# A nanobody against UPF0235 protein ENV50_00220

A glycine sat just past the end of a helix in the target, UPF0235 protein ENV50_00220 from an Armatimonadota bacterium, leaving the backbone open to hydrogen bonding. A nanobody was modelled against this spot and the helices around it. Every structure and outcome here was computed, and none was tested experimentally.

Target sequence: MAKGGPPKTATVRVRVQPRASTNQVVGVRDGVLCVRLTAPPVEGAANQACVEFVAEALGLRRSQVKIASGQKSRDKVLAVESITQAQLDAALSKLASSMAGAPTSTE

Starting nanobody: QVQLVESGGGLVQAGGSLRLSCGASGTISDAFWVGWYRQASGKQRELVASILFTGTTNYADSVKGRFTISRDNAKNTVYLQMNSLKPEDTAVYYCKANYIEEGGLNFYWGQGTQVTVSS

Predicted structure:
């Protein structure tokens, strides 16, 4: 099998709400993946939880997801290896459309 | 409420092949993604392969070129074709499905099927 071309990489912007009762995807707003995490707002714990949960939510390996920026902020950028930006954006768009149209917490 | 059942595991000689199947009580084509994890004795569970609703696949580096995940919507089944098997592929293999449901993402696990590769 021939080797592939240059490594694929993509990014996703993530907004984190810490100290939640459960880990959950809240939705996607303006391309930002909004999540709630049980982890406290302590840099190492929040960053590790964010990477782990986002990887799980999108069907990615933990090792393929890393913090690119925002280590001390609830607004983070994650780098994702081995996926194109178009592929990642398609997953985010599905979340946005499927979650925005549902009455999630009001029923 | 989705139940997943794996099948196709067993004992195989190094270099051999197996195909794992994951059947679901819910509709597989509605899953946001479906994947296979494995857990070797004394190791953490790791994602081996996943397939998104778009058909985009993702593989662990250790299995690229040898394993293929596929989905057959007519049979409501996800497969993991495992070729050129090595002793280090020995593990319990688990199917996992993720659905976008009211209240967010819901994850479902199968009970696992043992794969043993002898040298």
């Amino acid at each position: 099998m021939a080797k592939g071309g240059p490594p694929k990489t993509a990014t996703v912007r993530v907004r984190v709400q810490p100290r939640a009762s459960t880990n959950q995807v809240v939705g996607v707003r303006d391309g930002v993946l909004c999540v709630r995490l049980t982890a406290p707002p302590v840099e190492g714990a929040a960053n590790q939880a964010c990477v782990e949960f986002v990887a799980e939510a999108l069907g990615l390996r933990r090792s393929q997801v890393k913090i690119a920026s925002g280590q001390k902020s609830r607004d983070k950028v994650l780098a994702v290896e081995s996926i194109t930006q178009a592929q990642l954006d398609a997953a985010l768009s599905k979340l946005a459309s499927s979650m925005a149209g549902a009455p999630t917490s009001t029923e | 409420q989705v139940q997943l059942v794996e099948s196709g595991g067993g004992l195989v000689q190094a270099g051999g092949s197996l195909r794992l199947s994951c059947g679901a009580s819910g509709t597989i084509s509605d899953a946001f993604w479906v994947g296979w994890y494995r857990q070797a004795s004394g190791k953490q569970r790791e994602l081996v392969a996943s397939i998104l609703f778009t058909g985009t696949t993702n593989y662990a580096d250790s299995v690229k070129g040898r394993f293929t995940i596929s989905r057959d919507n007519a049979k409501n089944t996800v497969y993991l074709q495992m070729n050129s098997l090595k002793p280090e592929d020995t593990a319990v293999y688990y199917c996992k499905a993720n659905y976008i449901e009211e209240g967010g993402l819901n994850f479902y696990w199968g009970q696992g099927t043992q794969v043993t590769v002898s040298s």

Residues were numbered sequentially along each chain, without an antibody numbering scheme. Each candidate carried replacements in the nanobody and was compared with the working design, the best so far.

At the start, the binder's S50 hydrogen-bonded to that glycine, the target's G59, and its W33 to the backbone of target E56 and A57. The binder's three variable loops, CDR1, CDR2 and CDR3, also reached the target's C-terminal helix, around A91 to S98.

## Side chains facing the helices

The first candidate carried F107→W in CDR3, and predicted binding was sharply reduced. The phenylalanine had rested against the target's E56 and A57, whereas with tryptophan the complex could not be modelled reliably. The larger double ring may not have fitted against this helix.

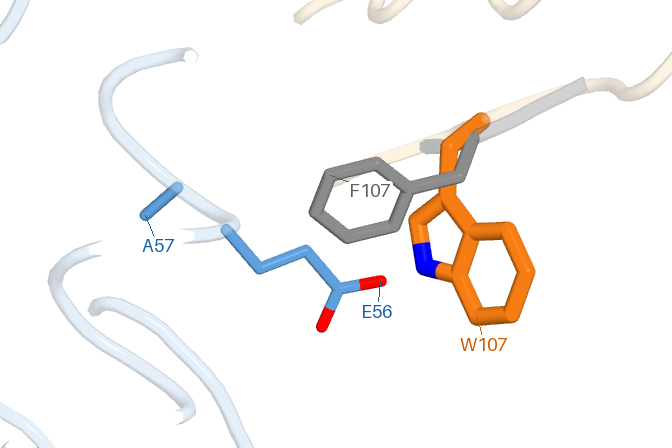
F107→W, overlaid on the earlier pose beside target E56 and A57, with the old side chain gray, the new one orange and target residues blue. Only one of the repeated predictions is pictured each time, with dashes for its possible hydrogen bonds; the text counts only contacts that most of the models share.

With L52→A and T56→N in CDR2, the modelled interaction became much weaker. L52 had grazed the target's L58, and T56 had leaned on its Q87, but this candidate had no dependable placement. Both replacements removed nonpolar surface, though their effects could not be separated.

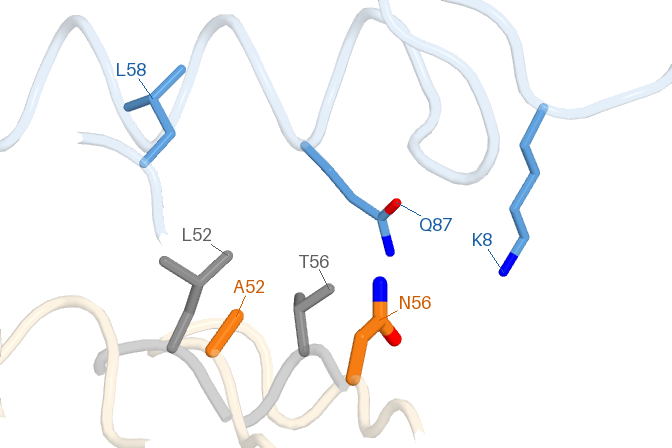
L52→A and T56→N with target K8, L58 and Q87.

Pairing F53→S in CDR2 with G104→N in CDR3 greatly reduced predicted binding. The binder's F53 had covered target A91 and K94, and G104 had brushed target M99; afterwards the binding position was uncertain. Losing the ring was a plausible cause, but so was losing glycine's backbone freedom.

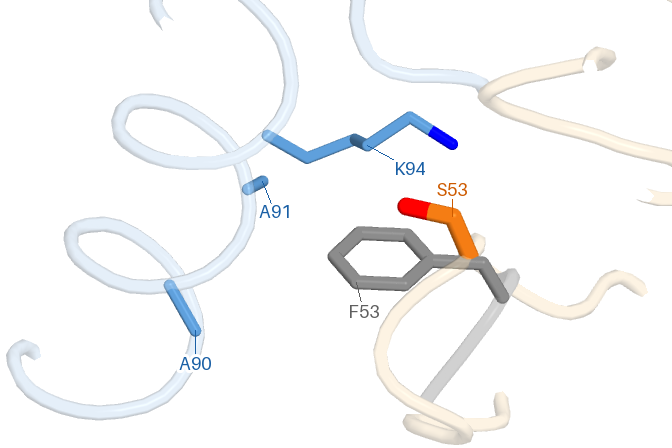
F53→S beside target A90, A91 and K94.

## CDR3 and CDR1 along the C-terminal helix

G103→R in CDR3 improved predicted binding. The glycine had made no lasting contact, while arginine reached far enough to skim the target's V25, M99 and P103. The binder's I100 also gained contact with target M99, although its L105 lost target L95. The arginine formed no salt bridge, so reach may have mattered more than charge. R103 entered the working design.

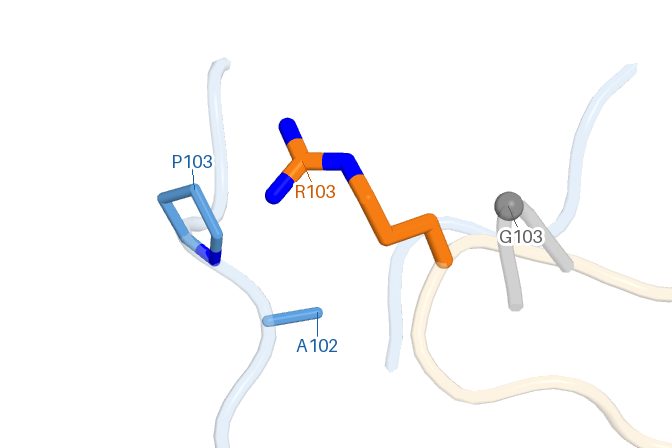
G103→R near target A102 and P103.

Combining G104→D with F107→W made the modelled interaction far weaker. G104 had lain lightly against target V25 and M99, and F107 against target E56, but no reliable arrangement emerged for the candidate. Since tryptophan alone had already been very costly, this said little about the aspartate.

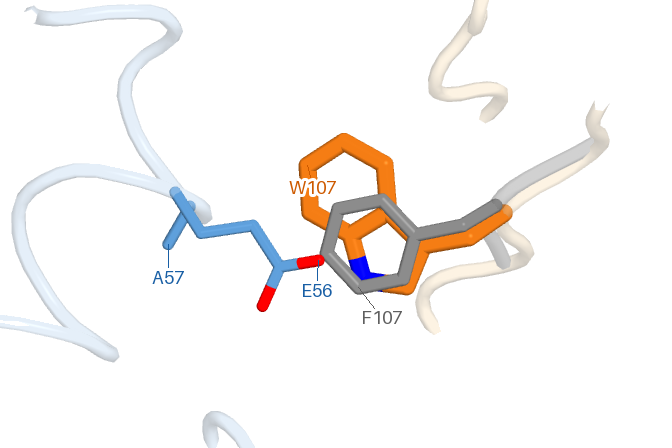
F107→W, overlaid on the earlier pose, with target E56 and A57.

Under F32→L in CDR1, predicted binding fell steeply. F32 had nestled among the target's L58, A91, K94 and L95, bridging two helices, and the leucine version could not be placed with confidence. Leucine kept the hydrophobic character but probably lacked the breadth to fill this space.

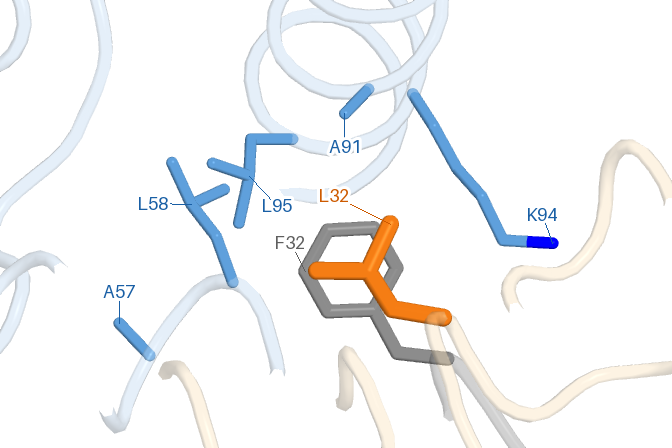
F32→L among target A57, L58, A91, K94 and L95.

The next candidate, I100→P in CDR3, gave a much weaker modelled interaction. Isoleucine had stretched along the target's K94, L95, S98 and M99, whereas proline held only S98. Its compact ring apparently left the helix surface uncovered, and may also have distorted the binder's loop.

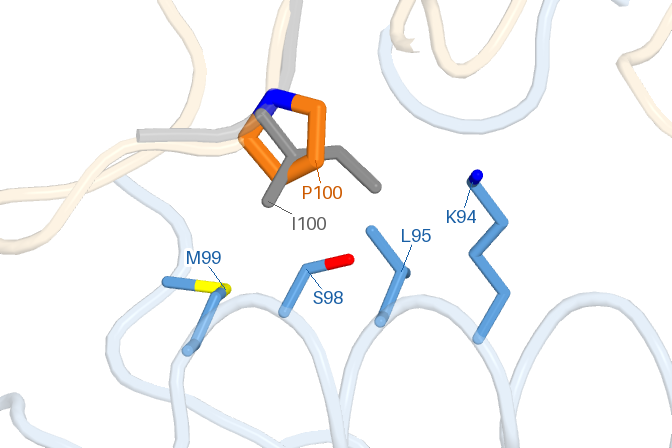
I100→P against target K94, L95, S98 and M99.

Shortening the neighbouring acid, E101→D, left predicted binding essentially unchanged. Glutamate had brushed target M99, and aspartate brushed both S98 and M99, while the binder's I100 lost its contact with M99. This peripheral position seemed to accept either length, and E101 stayed.

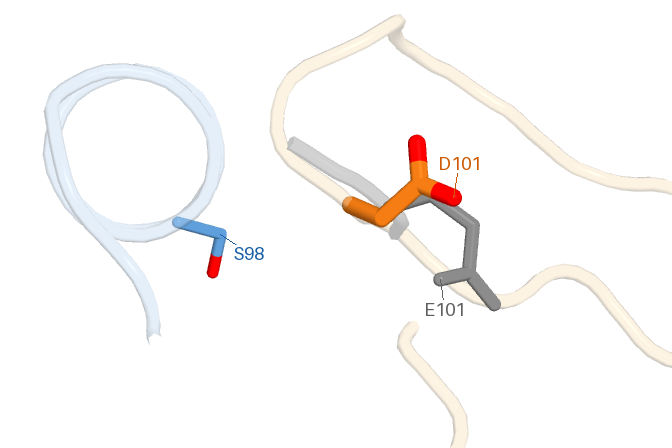
E101→D beside target S98.

T54→A in CDR2 together with F107→P reduced predicted binding severely. Threonine had grazed target A90 and phenylalanine had lain against target E56, and neither new residue kept a steady contact. Elsewhere, binder F53 gained target A90 and binder L105 regained target L95, while binder N58 lost a hydrogen bond to target R61. Loss of the aromatic ring was the likelier cause, though it was not isolated.

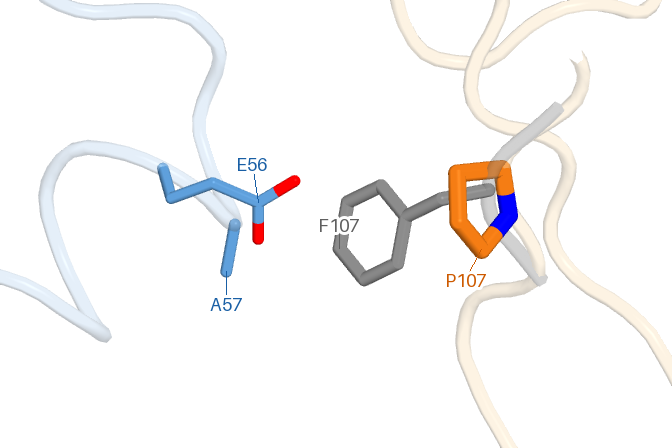
F107→P with target E56 and A57.

## The glycine loop and the target's tail

S50→D in CDR2 made the modelled interaction far weaker. The serine had hydrogen-bonded to the backbone of target G59, and with aspartate no trustworthy complex was obtained. A serine hydroxyl can donate a hydrogen bond, which a charged carboxylate cannot, and burying that charge was probably costly too.

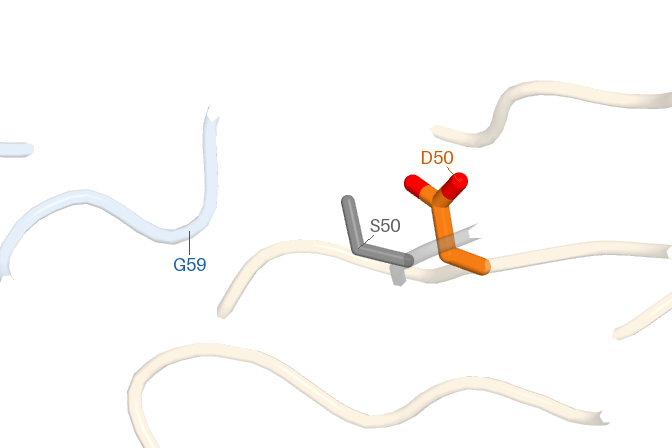
S50→D beside target G59.

With R103→S, predicted binding was reduced. The arginine's light contacts with target V25, M99 and P103 disappeared, and serine made no lasting ones, although binder L105 recovered target L95. Serine and glycine both fared worse than arginine here, which suggested that length was useful.

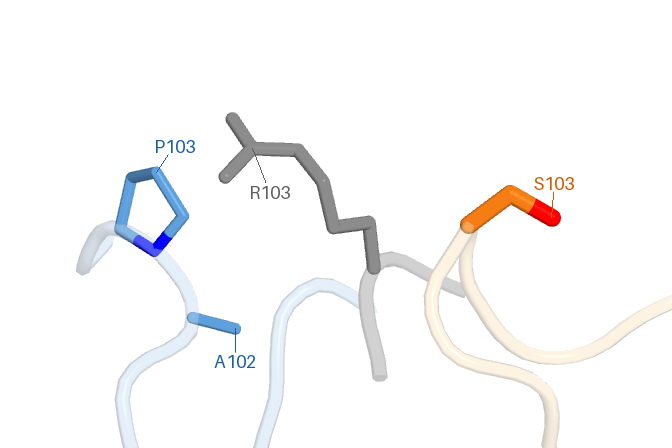
R103→S near target A102 and P103.

E102→R in CDR3 strengthened the modelled interaction. The glutamate had rested against A102 in the target's C-terminal tail, whereas arginine hydrogen-bonded to the backbone of target G101. Binder F53 also extended its contact to target A90. Arginine's long, donor-rich side chain suits exposed backbone carbonyls, which may explain the gain. R102 joined R103 in the working design.

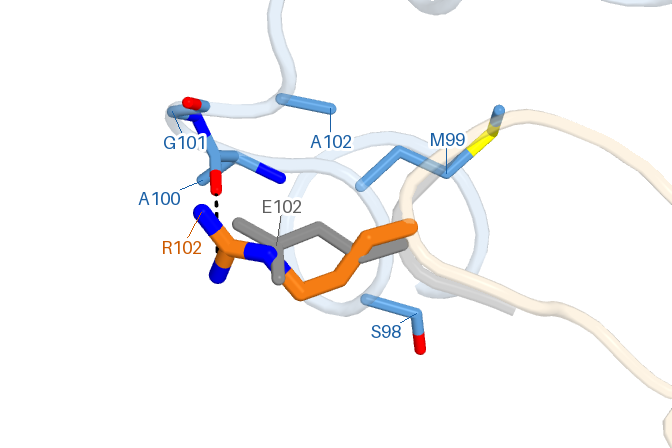
E102→R beside target S98, M99, A100, G101 and A102.

## The three loops around the helical face

V34→T in CDR1 left predicted binding about the same. Neither residue made steady contact with the target, and their similar branched shapes probably made the exchange easy to accommodate. The working design kept valine.

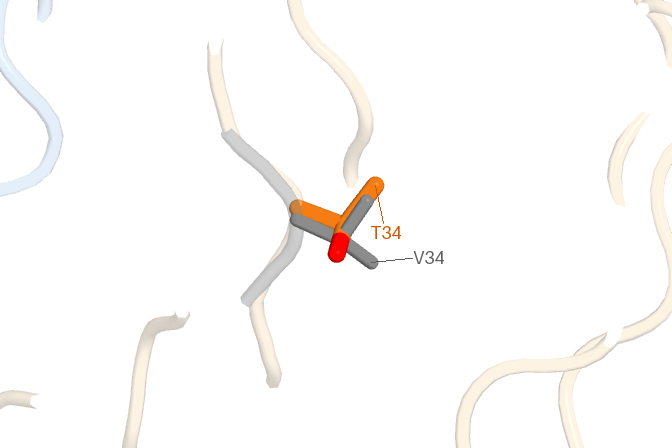
V34→T, with no target residue close enough to be drawn.

When F53→M and T56→R were made together, predicted binding dropped heavily. The binder's F53 had spanned target A90, A91 and K94, and T56 had met target Q87; the candidate's position on the target was unresolved. Flexible methionine may have been a poor substitute for a flat ring, or arginine may have crowded the helix.

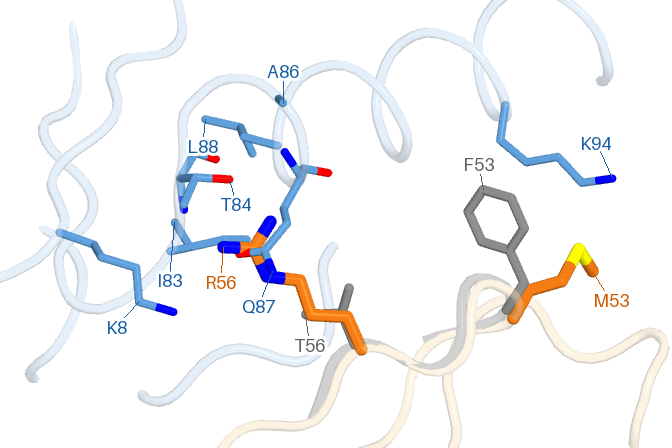
F53→M and T56→R, overlaid on the earlier pose, near target K8, Q87 and K94.

F32→L, now made in the design carrying both arginines, left the modelled interaction much weaker. This time the contacts could be examined: leucine kept the target's A91 and K94 but lost L58 and L95. Binder L47 also lost target L60, and a new hydrogen bond from binder T56 to target Q87 did not compensate. This supported the idea that the phenylalanine's breadth was needed to reach both helices.

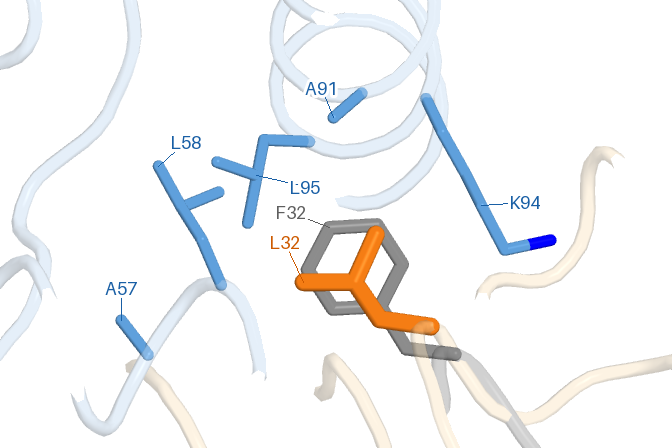
F32→L with target A57, L58, A91, K94 and L95.

A candidate with L105→M and F107→I in CDR3 showed greatly reduced predicted binding. Methionine kept leucine's contacts with target V25 and A57 and added L95, but the backbone hydrogen bond to target Q24 was lost. Isoleucine only grazed target E56, where phenylalanine had sat firmly. Binder I100 also lost target K94 and M99, and binder F53 lost target A90. Staying hydrophobic was evidently not enough, though neither replacement could be blamed alone.

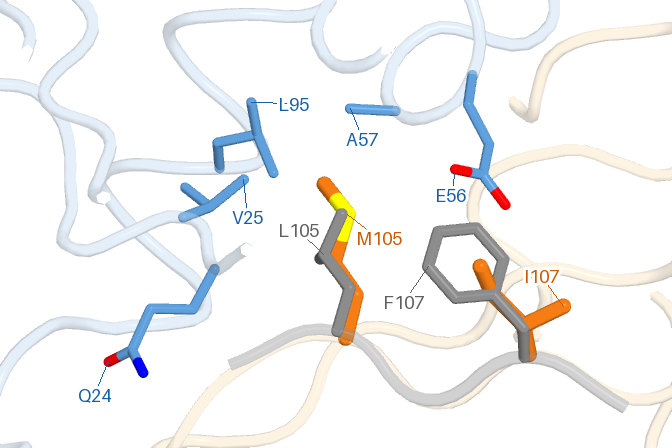
L105→M and F107→I with target Q24, V25, E56, A57 and L95.

T54→D in CDR2 with N98→A in CDR3 improved predicted binding. Aspartate brushed target A90 much as threonine had, and alanine gave up asparagine's faint contact with target A57, so the direct contacts did not explain the gain. Nearby, binder K96 settled against target E56, L105 against target L95 and F107 against the target's F53, while N58 lost its hydrogen bond to target R61. A smaller residue at 98 may have let CDR3 sit closer, but neither replacement was tested alone. Both were kept.

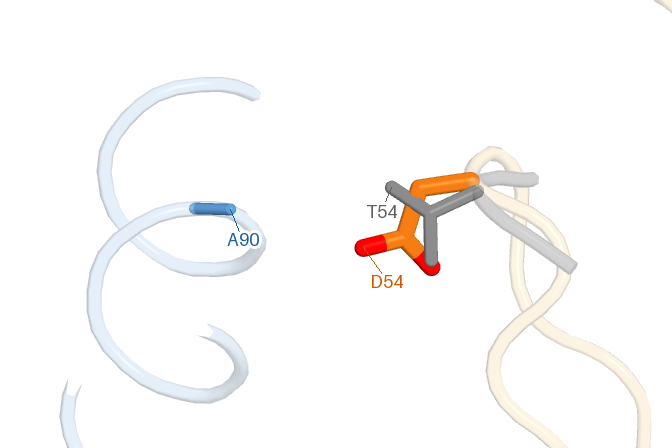
T54→D beside target A90.

## The whole interface

That candidate was the best overall, carrying T54→D, N98→A, E102→R and G103→R. Its predicted binding was greatly improved over the start, and its interface was modelled with confidence.

Final nanobody: QVQLVESGGGLVQAGGSLRLSCGASGTISDAFWVGWYRQASGKQRELVASILFDGTTNYADSVKGRFTISRDNAKNTVYLQMNSLKPEDTAVYYCKAAYIERRGLNFYWGQGTQVTVSS

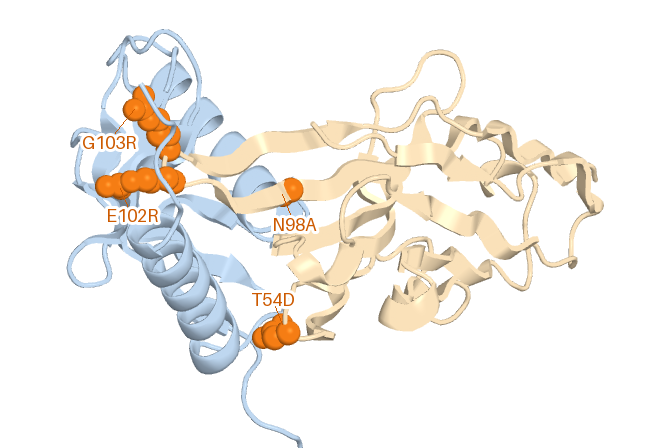
The final complex, with the target pale blue, the binder pale orange and the side chains that differ from the start as orange spheres.

## What this target wants from a binder

The predictions favored closely fitted hydrophobic side chains against the helices: phenylalanine at binder position 32 between target L58 and L95, isoleucine at 100 along target K94 to M99, and phenylalanine at 107 against target E56 and A57. The binder's F53 and L105 also looked worth keeping, although they were changed only in pairs.

At target G59, the predictions favored a small, neutral hydrogen-bonding residue, serine at binder position 50. The binder's W33, N58 and Y59 supplied further hydrogen bonds, L47 lay against target L60 and R61, and K96 formed a salt bridge with target E56, but none of these was varied.

The predicted gains came from the margins: arginines at binder positions 102 and 103 near the target's tail, and D54 with A98 as a pair. Neither arginine was among the final model's main contacts, so their exact role remained uncertain. The clearest things to avoid, by these predictions, were leucine at 32, aspartate at 50, proline at 100, tryptophan at 107 and a short side chain at 103.